Biochemist: Our target is a tail fibers protein, or possibly one domain of it: MPNFAEGTIKLRGRAENIKSALKYMFGAVENITIEEDTDGEIITFTTTDSYFYINGTKRAFINGKSFEINLDDDFLIIELNNFMQAWRAIPENYIEISEKFNVDIKIFTFEQGLEFTQEIEISKGKILKDITLKYDNYRWEVAFSNLGG

We start from this 92-residue minibinder: SNRAALERLEDSQDIIFEAFEAAVQGDEAAFNRLLEQVENPRARELARRYYRAYRQAVAERGVVSREELRELKLRFVRDFAPLEVEFRRQLQ

In silico complex, binder last:
């Protein structure tokens, strides 16, 4: 059983590009349903699979059976909570998505077992930030990637 | 398939950590037996390199602290990810 790096993944870009990127990311997820409201602004992803597996691997996923995004602007940021990656996030696995769909990607995780955080930023298919820091138990603040769940 | 081969490499990280637990308990036979399940020779060599570092520390100081062991494991986790990236490129 692996330790899991846990946190968030954010996508920033044009609404249509974000939608295409998410469909690509979850392309191997079983029984995925994508429902849009009348205006195409609220999009609900639902699965009967165990998780929203990312890029066809069981080692990376969004933990849950459903999530909703609000594409109410032409250019925006969406956030997917409960991002999980076995052992550590691997920024190289997101280069293709960023380049192919012209989206920026931010990942922030905490791995409790080995006590480290990662901050990853990718834009135009290039890794702009890849920082791993040890968690210092004497800090007043705890590093985290999600305040609104 | 290429995806299945990559999944086996990814899963080998879990096996290697099981092997590290056996090594910390002093069971070198179990360590070696578990590493035989790791198909990728570069992953096996990386695991043996970190095992040798652990053994050298024990030989020199008699014990490895919990924090030193955590730091060694974290370095392994960081070094393993490039193997996955390189393997993915070679399968393309």
């Amino acid at each position: 059983m692996p330790n899991f790096a846990e946190g968030t993944i954010k996508l920033r870009g044009r609404a249509e590009n974000i939608k295409s990127a998410l469909k690509y990311m979850f392309g191997a997820v079983e029984n995925i349903t994508i429902e849009e409201d009348t205006d195409g602004e609220i999009i609900t992803f639902t699965t009967t699979d165990s998780y929203f597996y990312i890029n066809g691997t069981k080692r990376a996923f969004i933990n849950g059976k459903s999530f909703e995004i609000n594409l109410d602007d032409d250019f925006l940021i969406i956030e997917l909570n409960n991002f999980m990656q076995a052992w550590r996030a691997i920024p190289e696995n997101y280069i293709e998505i960023s380049e192919k769909f012209n989206v920026d990607i931010k990942i922030f995780t905490f791995e409790q077992g080995l006590e480290f955080t990662q901050e990853i930023e990718i834009s135009k298919g290039k890794i702009l930030k890849d920082i791993t820091l040890k968690y210092d138990n004497y800090r007043w603040e705890v590093a985290f990637s999600n305040l609104g769940g | 398939s290429n995806r299945a081969a990559l999944e086996r490499l990814e899963d080998s990280q879990d096996i290697i950590f099981e092997a590290f637990e056996a090594a910390v308990q002093g069971d070198e036979a179990a360590f070696n037996r578990l590493l035989e399940q790791v198909e990728n020779p570069r992953a096996r060599e990386l695991a043996r390199r970190y095992y040798r570092a652990y053994r050298q520390a024990v030989a020199e100081r008699g014990v490895v602290s919990r924090e030193e062991l955590r730091e060694l494991k974290l370095r392994f986790v960081r070094d393993f990810a490039p193997l996955e990236v390189e393997f993915r490129r070679q399968l393309q």

Where does it sit?

Structural biologist: Binder helix 1 meets target loop residues P2, G56, T57, R59 and W87. Helix 4 runs from target K134, over L114, E115, F116 and R88, to I90 and E92. All structures and outcomes here are computed predictions, plausible but unmeasured.

Biochemist: Would the binder bind better or worse after E71D and V77I?

Structural biologist: Better, by prediction, so this candidate becomes the baseline. On helix 4, the shorter D71 keeps the salt bridge to target K134, while I77 brings an extra methyl to target W87 and R88. Binder L74 gains contact with target L114 and K134, suggesting a snugger fit.

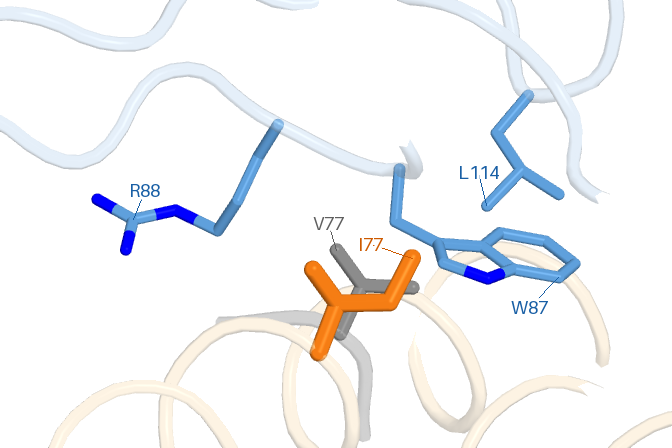
V77I near target W87, R88 and L114, with the old side chain gray, the new orange and target residues blue. Throughout, dashed lines are the polar contacts of just the one model drawn; only those that persist from model to model count as bonds in the text.

Biochemist: Do E10Y and R88Q improve binding?

Structural biologist: No, predicted binding falls sharply. Y10 retains contact with target R59 but loses the hydrogen bond to target T57. Binder position 88 loses its bond to target N55's backbone. Either loss could matter.

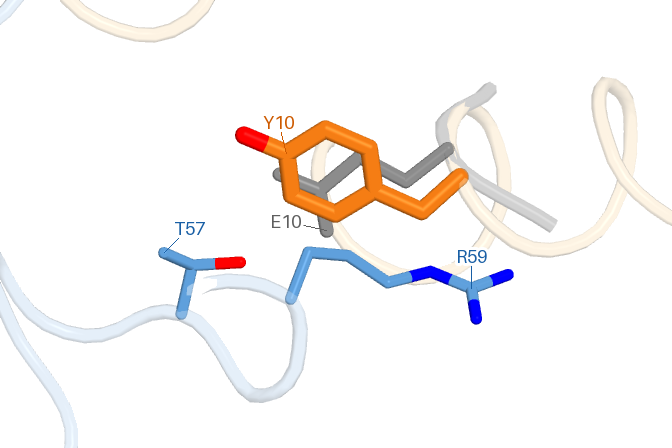
E10Y beside target T57 and R59.

Biochemist: Are E10R, R66A and R88H likely to make it stickier?

Structural biologist: No, likely far less sticky, with no reliable placement. R10 may repel target R59, and alanine cannot reproduce binder R66's salt bridge to target E115.

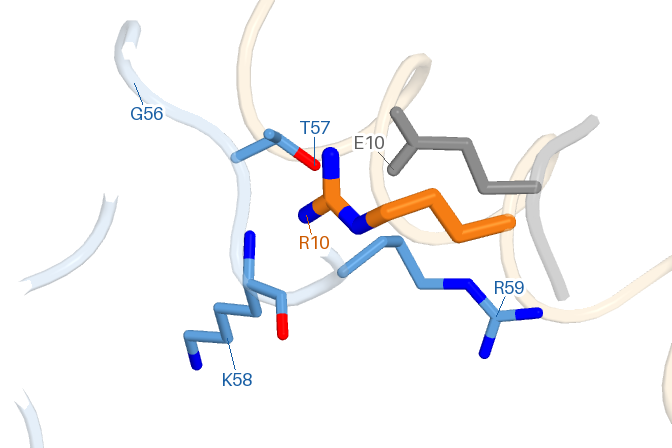
E10R overlaid on the earlier pose, near target T57, K58 and R59.

Biochemist: Better or worse after E10Q, R42E and R78E?

Structural biologist: Better, the model suggests, and all three carry forward. Q10 preserves the contacts with target T57 and R59, and position 42, on helix 3, makes no steady contact. Position 78 trades a brush between like charges for a salt bridge with target R88, which may contribute.

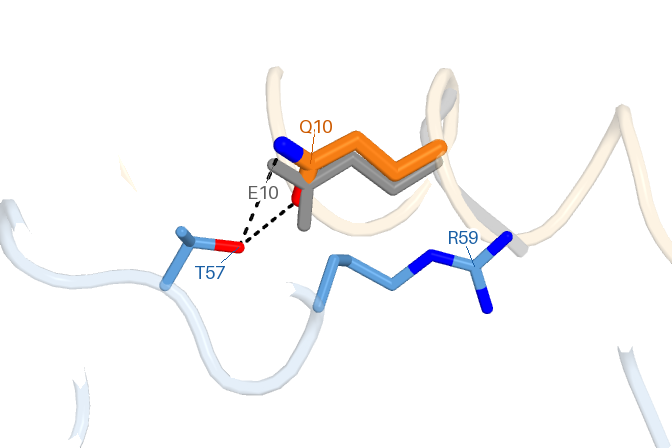
E10Q beside target T57 and R59.

Biochemist: Does binding improve with R3L, D14Y, F17Y and R88M?

Structural biologist: No, it is predicted to be much worse, and the pose is uncertain. Binder D14 pairs with target R59 and hydrogen-bonds to target W87, where binder F17 also rests. Tyrosine at 14 removes the charge and may crowd that corner.

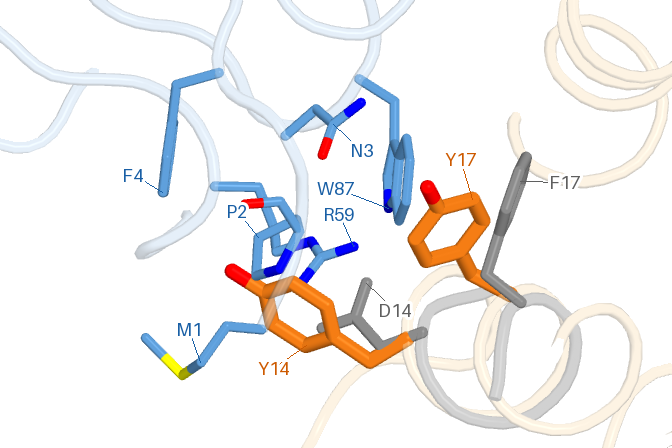
D14Y and F17Y overlaid on the earlier pose, near target P2, R59 and W87.

Biochemist: Is it stickier with N2S, D71Q, V85A and R88E?

Structural biologist: Likely much less sticky. Q71 gives up the salt bridge to target K134, and binder R66 loses its own. A85 still touches target E92, but binder E88 brings a possibly unfavorable negative charge nearby.

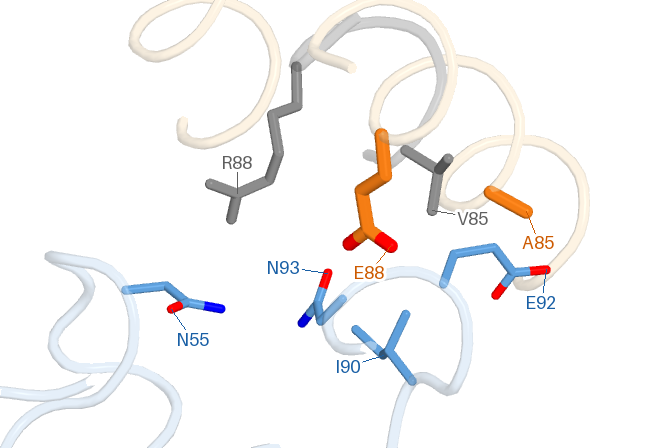
V85A and R88E near target I90, E92 and N93.

Biochemist: Would R70F, K73F and V85I help or hurt?

Structural biologist: Hurt badly, by prediction, leaving no dependable pose. Binder R70 and K73 both lie against target L114, and R70 pairs with target E115. Phenylalanine offers a greasy surface but lacks their charge and flexibility.

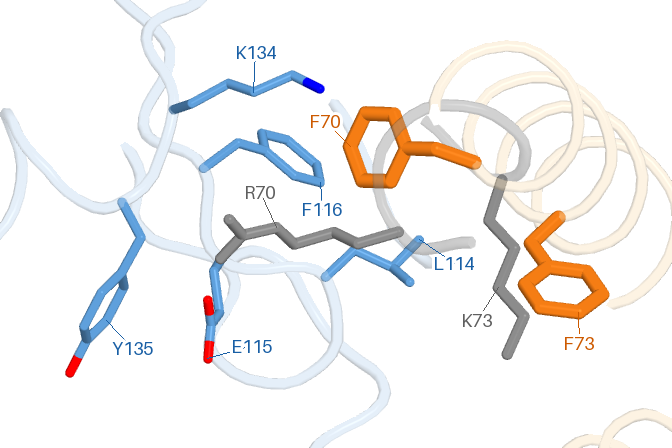
R70F and K73F near target L114 and E115.

Biochemist: Do Q10L, Q13Y, D14L and R88S strengthen binding?

Structural biologist: No, expect far weaker binding, with the placement unresolved. The leucines cannot supply helix 1's side-chain bonds to target T57, R59 and W87, a plausible cause.

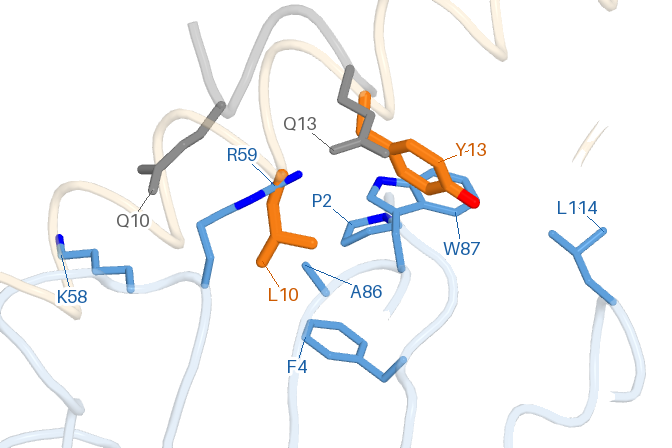
Q13Y and Q10L overlaid on the earlier pose, near target R59 and W87.

Biochemist: Might Q10L, Q13M, F17Y and R88E make it stickier?

Structural biologist: Likely far less sticky, and no clear pose emerges. Binder D14 remains, but L10 cannot bond to target T57 as glutamine does, and two residues against target W87 change together.

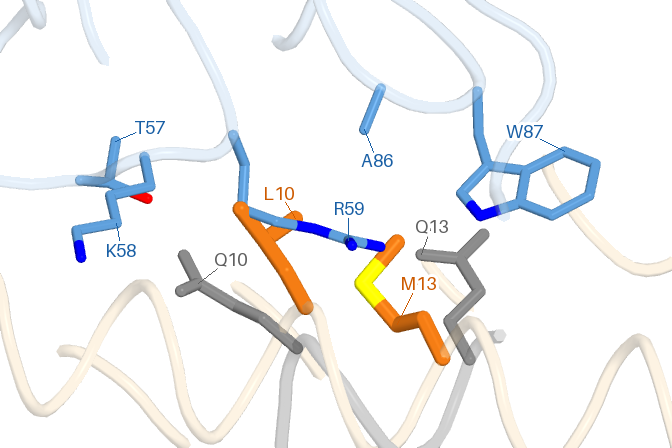
Q10L and Q13M overlaid on the earlier pose, near target T57, R59 and W87.

Biochemist: Better or worse after R66K, L74A, I77M and E78L?

Structural biologist: Much worse in the model, which cannot settle on a placement. Binder L74 and I77 cover target F116 in the baseline, so shrinking one and reshaping the other may hollow out that hydrophobic contact.

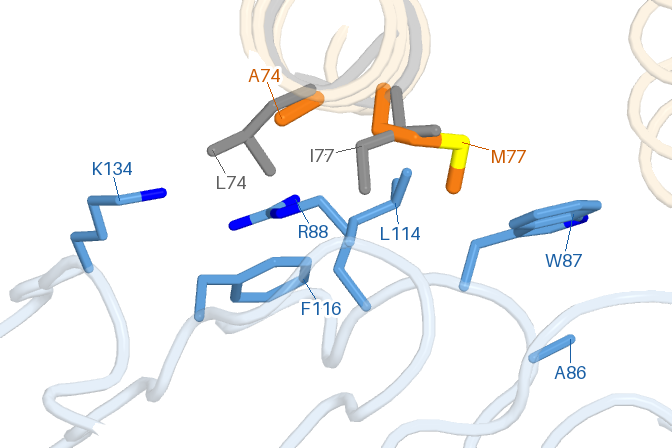
I77M and L74A near target W87, F116 and K134.

Biochemist: Do A53L and E78Q improve binding?

Structural biologist: No, predicted binding drops. Position 53, on helix 3, stays off the target. The salt bridge to target R88 disappears, as does binder Q10's bond to target T57, but neither swap can be singled out.

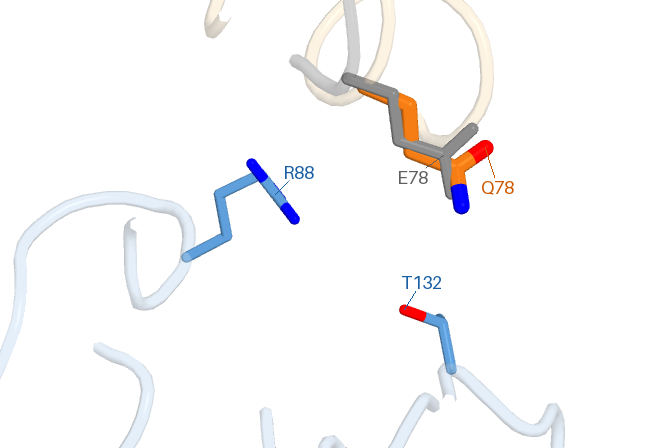
E78Q near target R88 and T132.

Biochemist: Is E78Q with E21D any stickier than the baseline?

Structural biologist: Likely much less sticky. Position 21 has no steady target contact before or after. Salt bridges to target R88 and E115 both vanish, though that may not explain so large a drop.

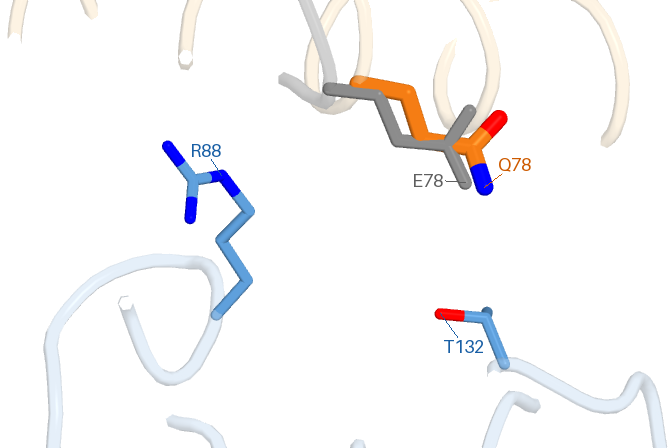
E78Q beside target R88 and T132.

Biochemist: Would it bind better or worse after D11N and R70F?

Structural biologist: Far worse, by prediction, without a trustworthy pose. Binder D11 only grazes target R59, so losing binder R70's pairing with target E115 seems the likelier cause.

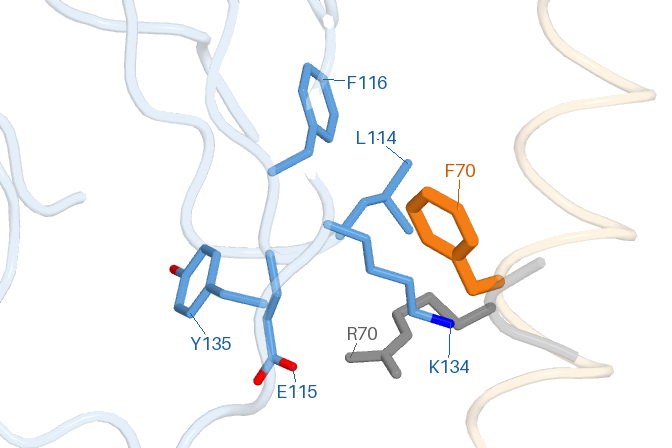
R70F near target L114, E115 and K134.

Biochemist: Does binding go up with D14P, E67D and E84Q?

Structural biologist: No, computed binding falls steeply and the placement is unclear. Proline removes the acid facing target R59 and may distort helix 1. The shorter D67 might also struggle to reach target K134.

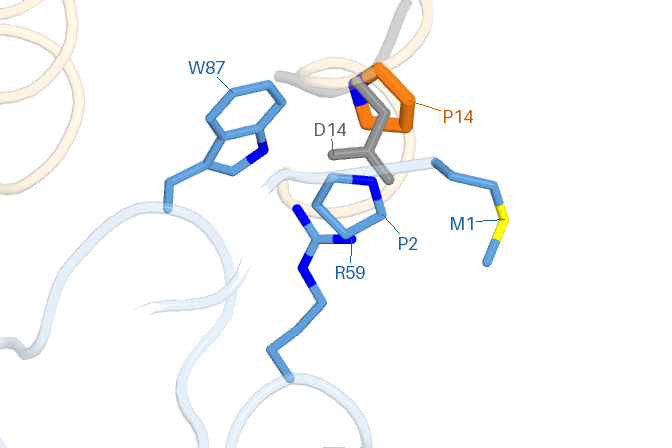
D14P overlaid on the earlier pose, near target P2, R59 and W87.

Biochemist: Are R70H and I77W likely to make it stickier?

Structural biologist: No, likely far less sticky, with no settled pose. Histidine, short and mostly neutral, is a poor partner for target E115. Tryptophan may overfill isoleucine's space among target W87, R88 and F116.

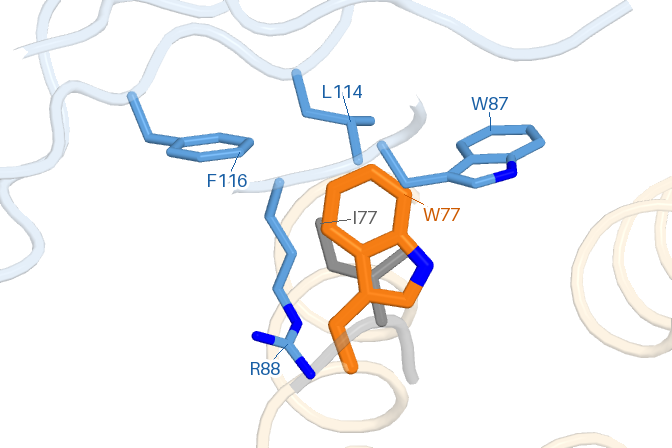
I77W among target W87, R88, L114 and F116.

Biochemist: Better or worse after S12G, N40D, E78Q and P82A?

Structural biologist: Better, the model predicts, making this the baseline. Q78 merely brushes target R88, so that salt bridge appears dispensable. The other three positions have no steady target contacts, leaving the gain unexplained.

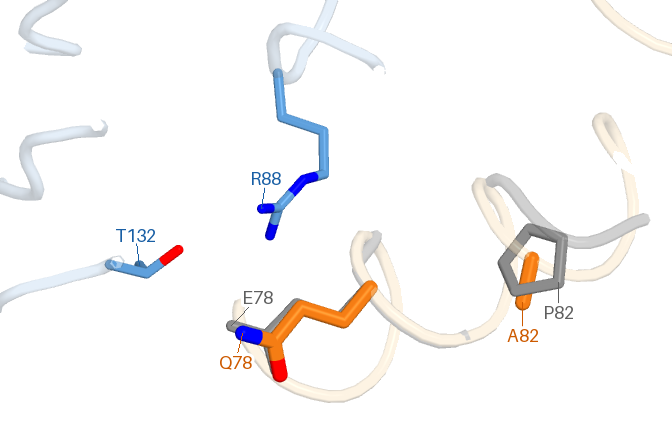
E78Q and P82A with target R88 and T132.

Biochemist: Do E67D, D71N and E84R improve binding?

Structural biologist: No, expect much weaker binding, with an uncertain pose. Binder E67 and D71 both pair with target K134, and shortening one while neutralizing the other may undo that grip. Binder E84 only skims target I90.

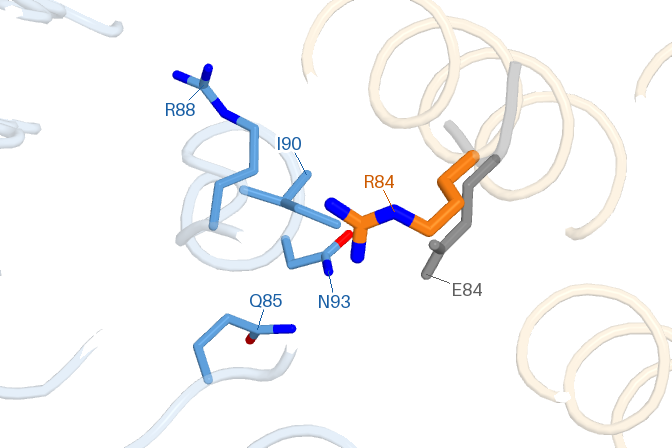
E84R overlaid on the earlier pose, near target R88, I90 and N93.

Biochemist: Is it stickier with E67K, K73Y, L74R and E84Y?

Structural biologist: Likely far less sticky, with no reliable placement. K67 and R74 would put positive charges beside target K134, replacing a salt bridge and the leucine resting on target L114 and F116.

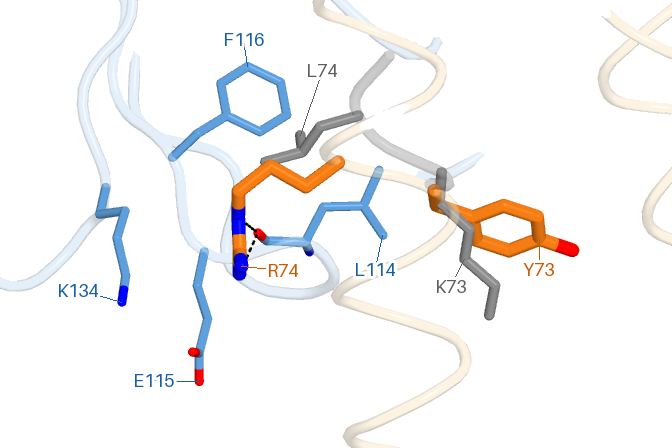
L74R and K73Y near target L114, F116 and K134.

Biochemist: Which candidate comes out best overall?

Structural biologist: The one carrying E10Q, S12G, N40D, R42E, E71D, V77I, R78Q and P82A relative to the start. It has a confidently modelled interface and far better predicted binding than the starting design.

Its sequence is: SNRAALERLQDGQDIIFEAFEAAVQGDEAAFNRLLEQVEDPEARELARRYYRAYRQAVAERGVVSREELRDLKLRFIQDFAALEVEFRRQLQ

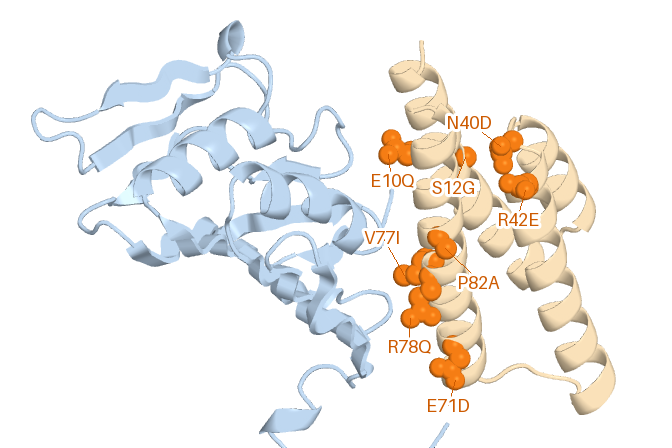
The final complex, with the target pale blue, the binder pale orange and side chains that differ from the start as orange spheres.

Biochemist: What does this target want from a binder?

Structural biologist: On helix 1, the predictions favor glutamine or glutamate at 10 to hydrogen-bond with target T57, aspartate at 14 for target R59 and W87, and Q13 and F17 against that same tryptophan.

On helix 4, they favor medium-sized hydrophobic side chains, L74 and I77, over target L114, F116 and W87. Complementary charges flank these: arginines at 66 and 70 for target E115, and acids at 67 and 71 for target K134.

They disfavor aromatics at 10, 14, 70 or 77, leucines replacing helix 1's polar contacts, proline at 14, and added positive charge near target R59 or K134. Every candidate replacing binder R88 also fares poorly, despite its light contacts. Since the swaps always come in groups, each preference for a single position remains an inference.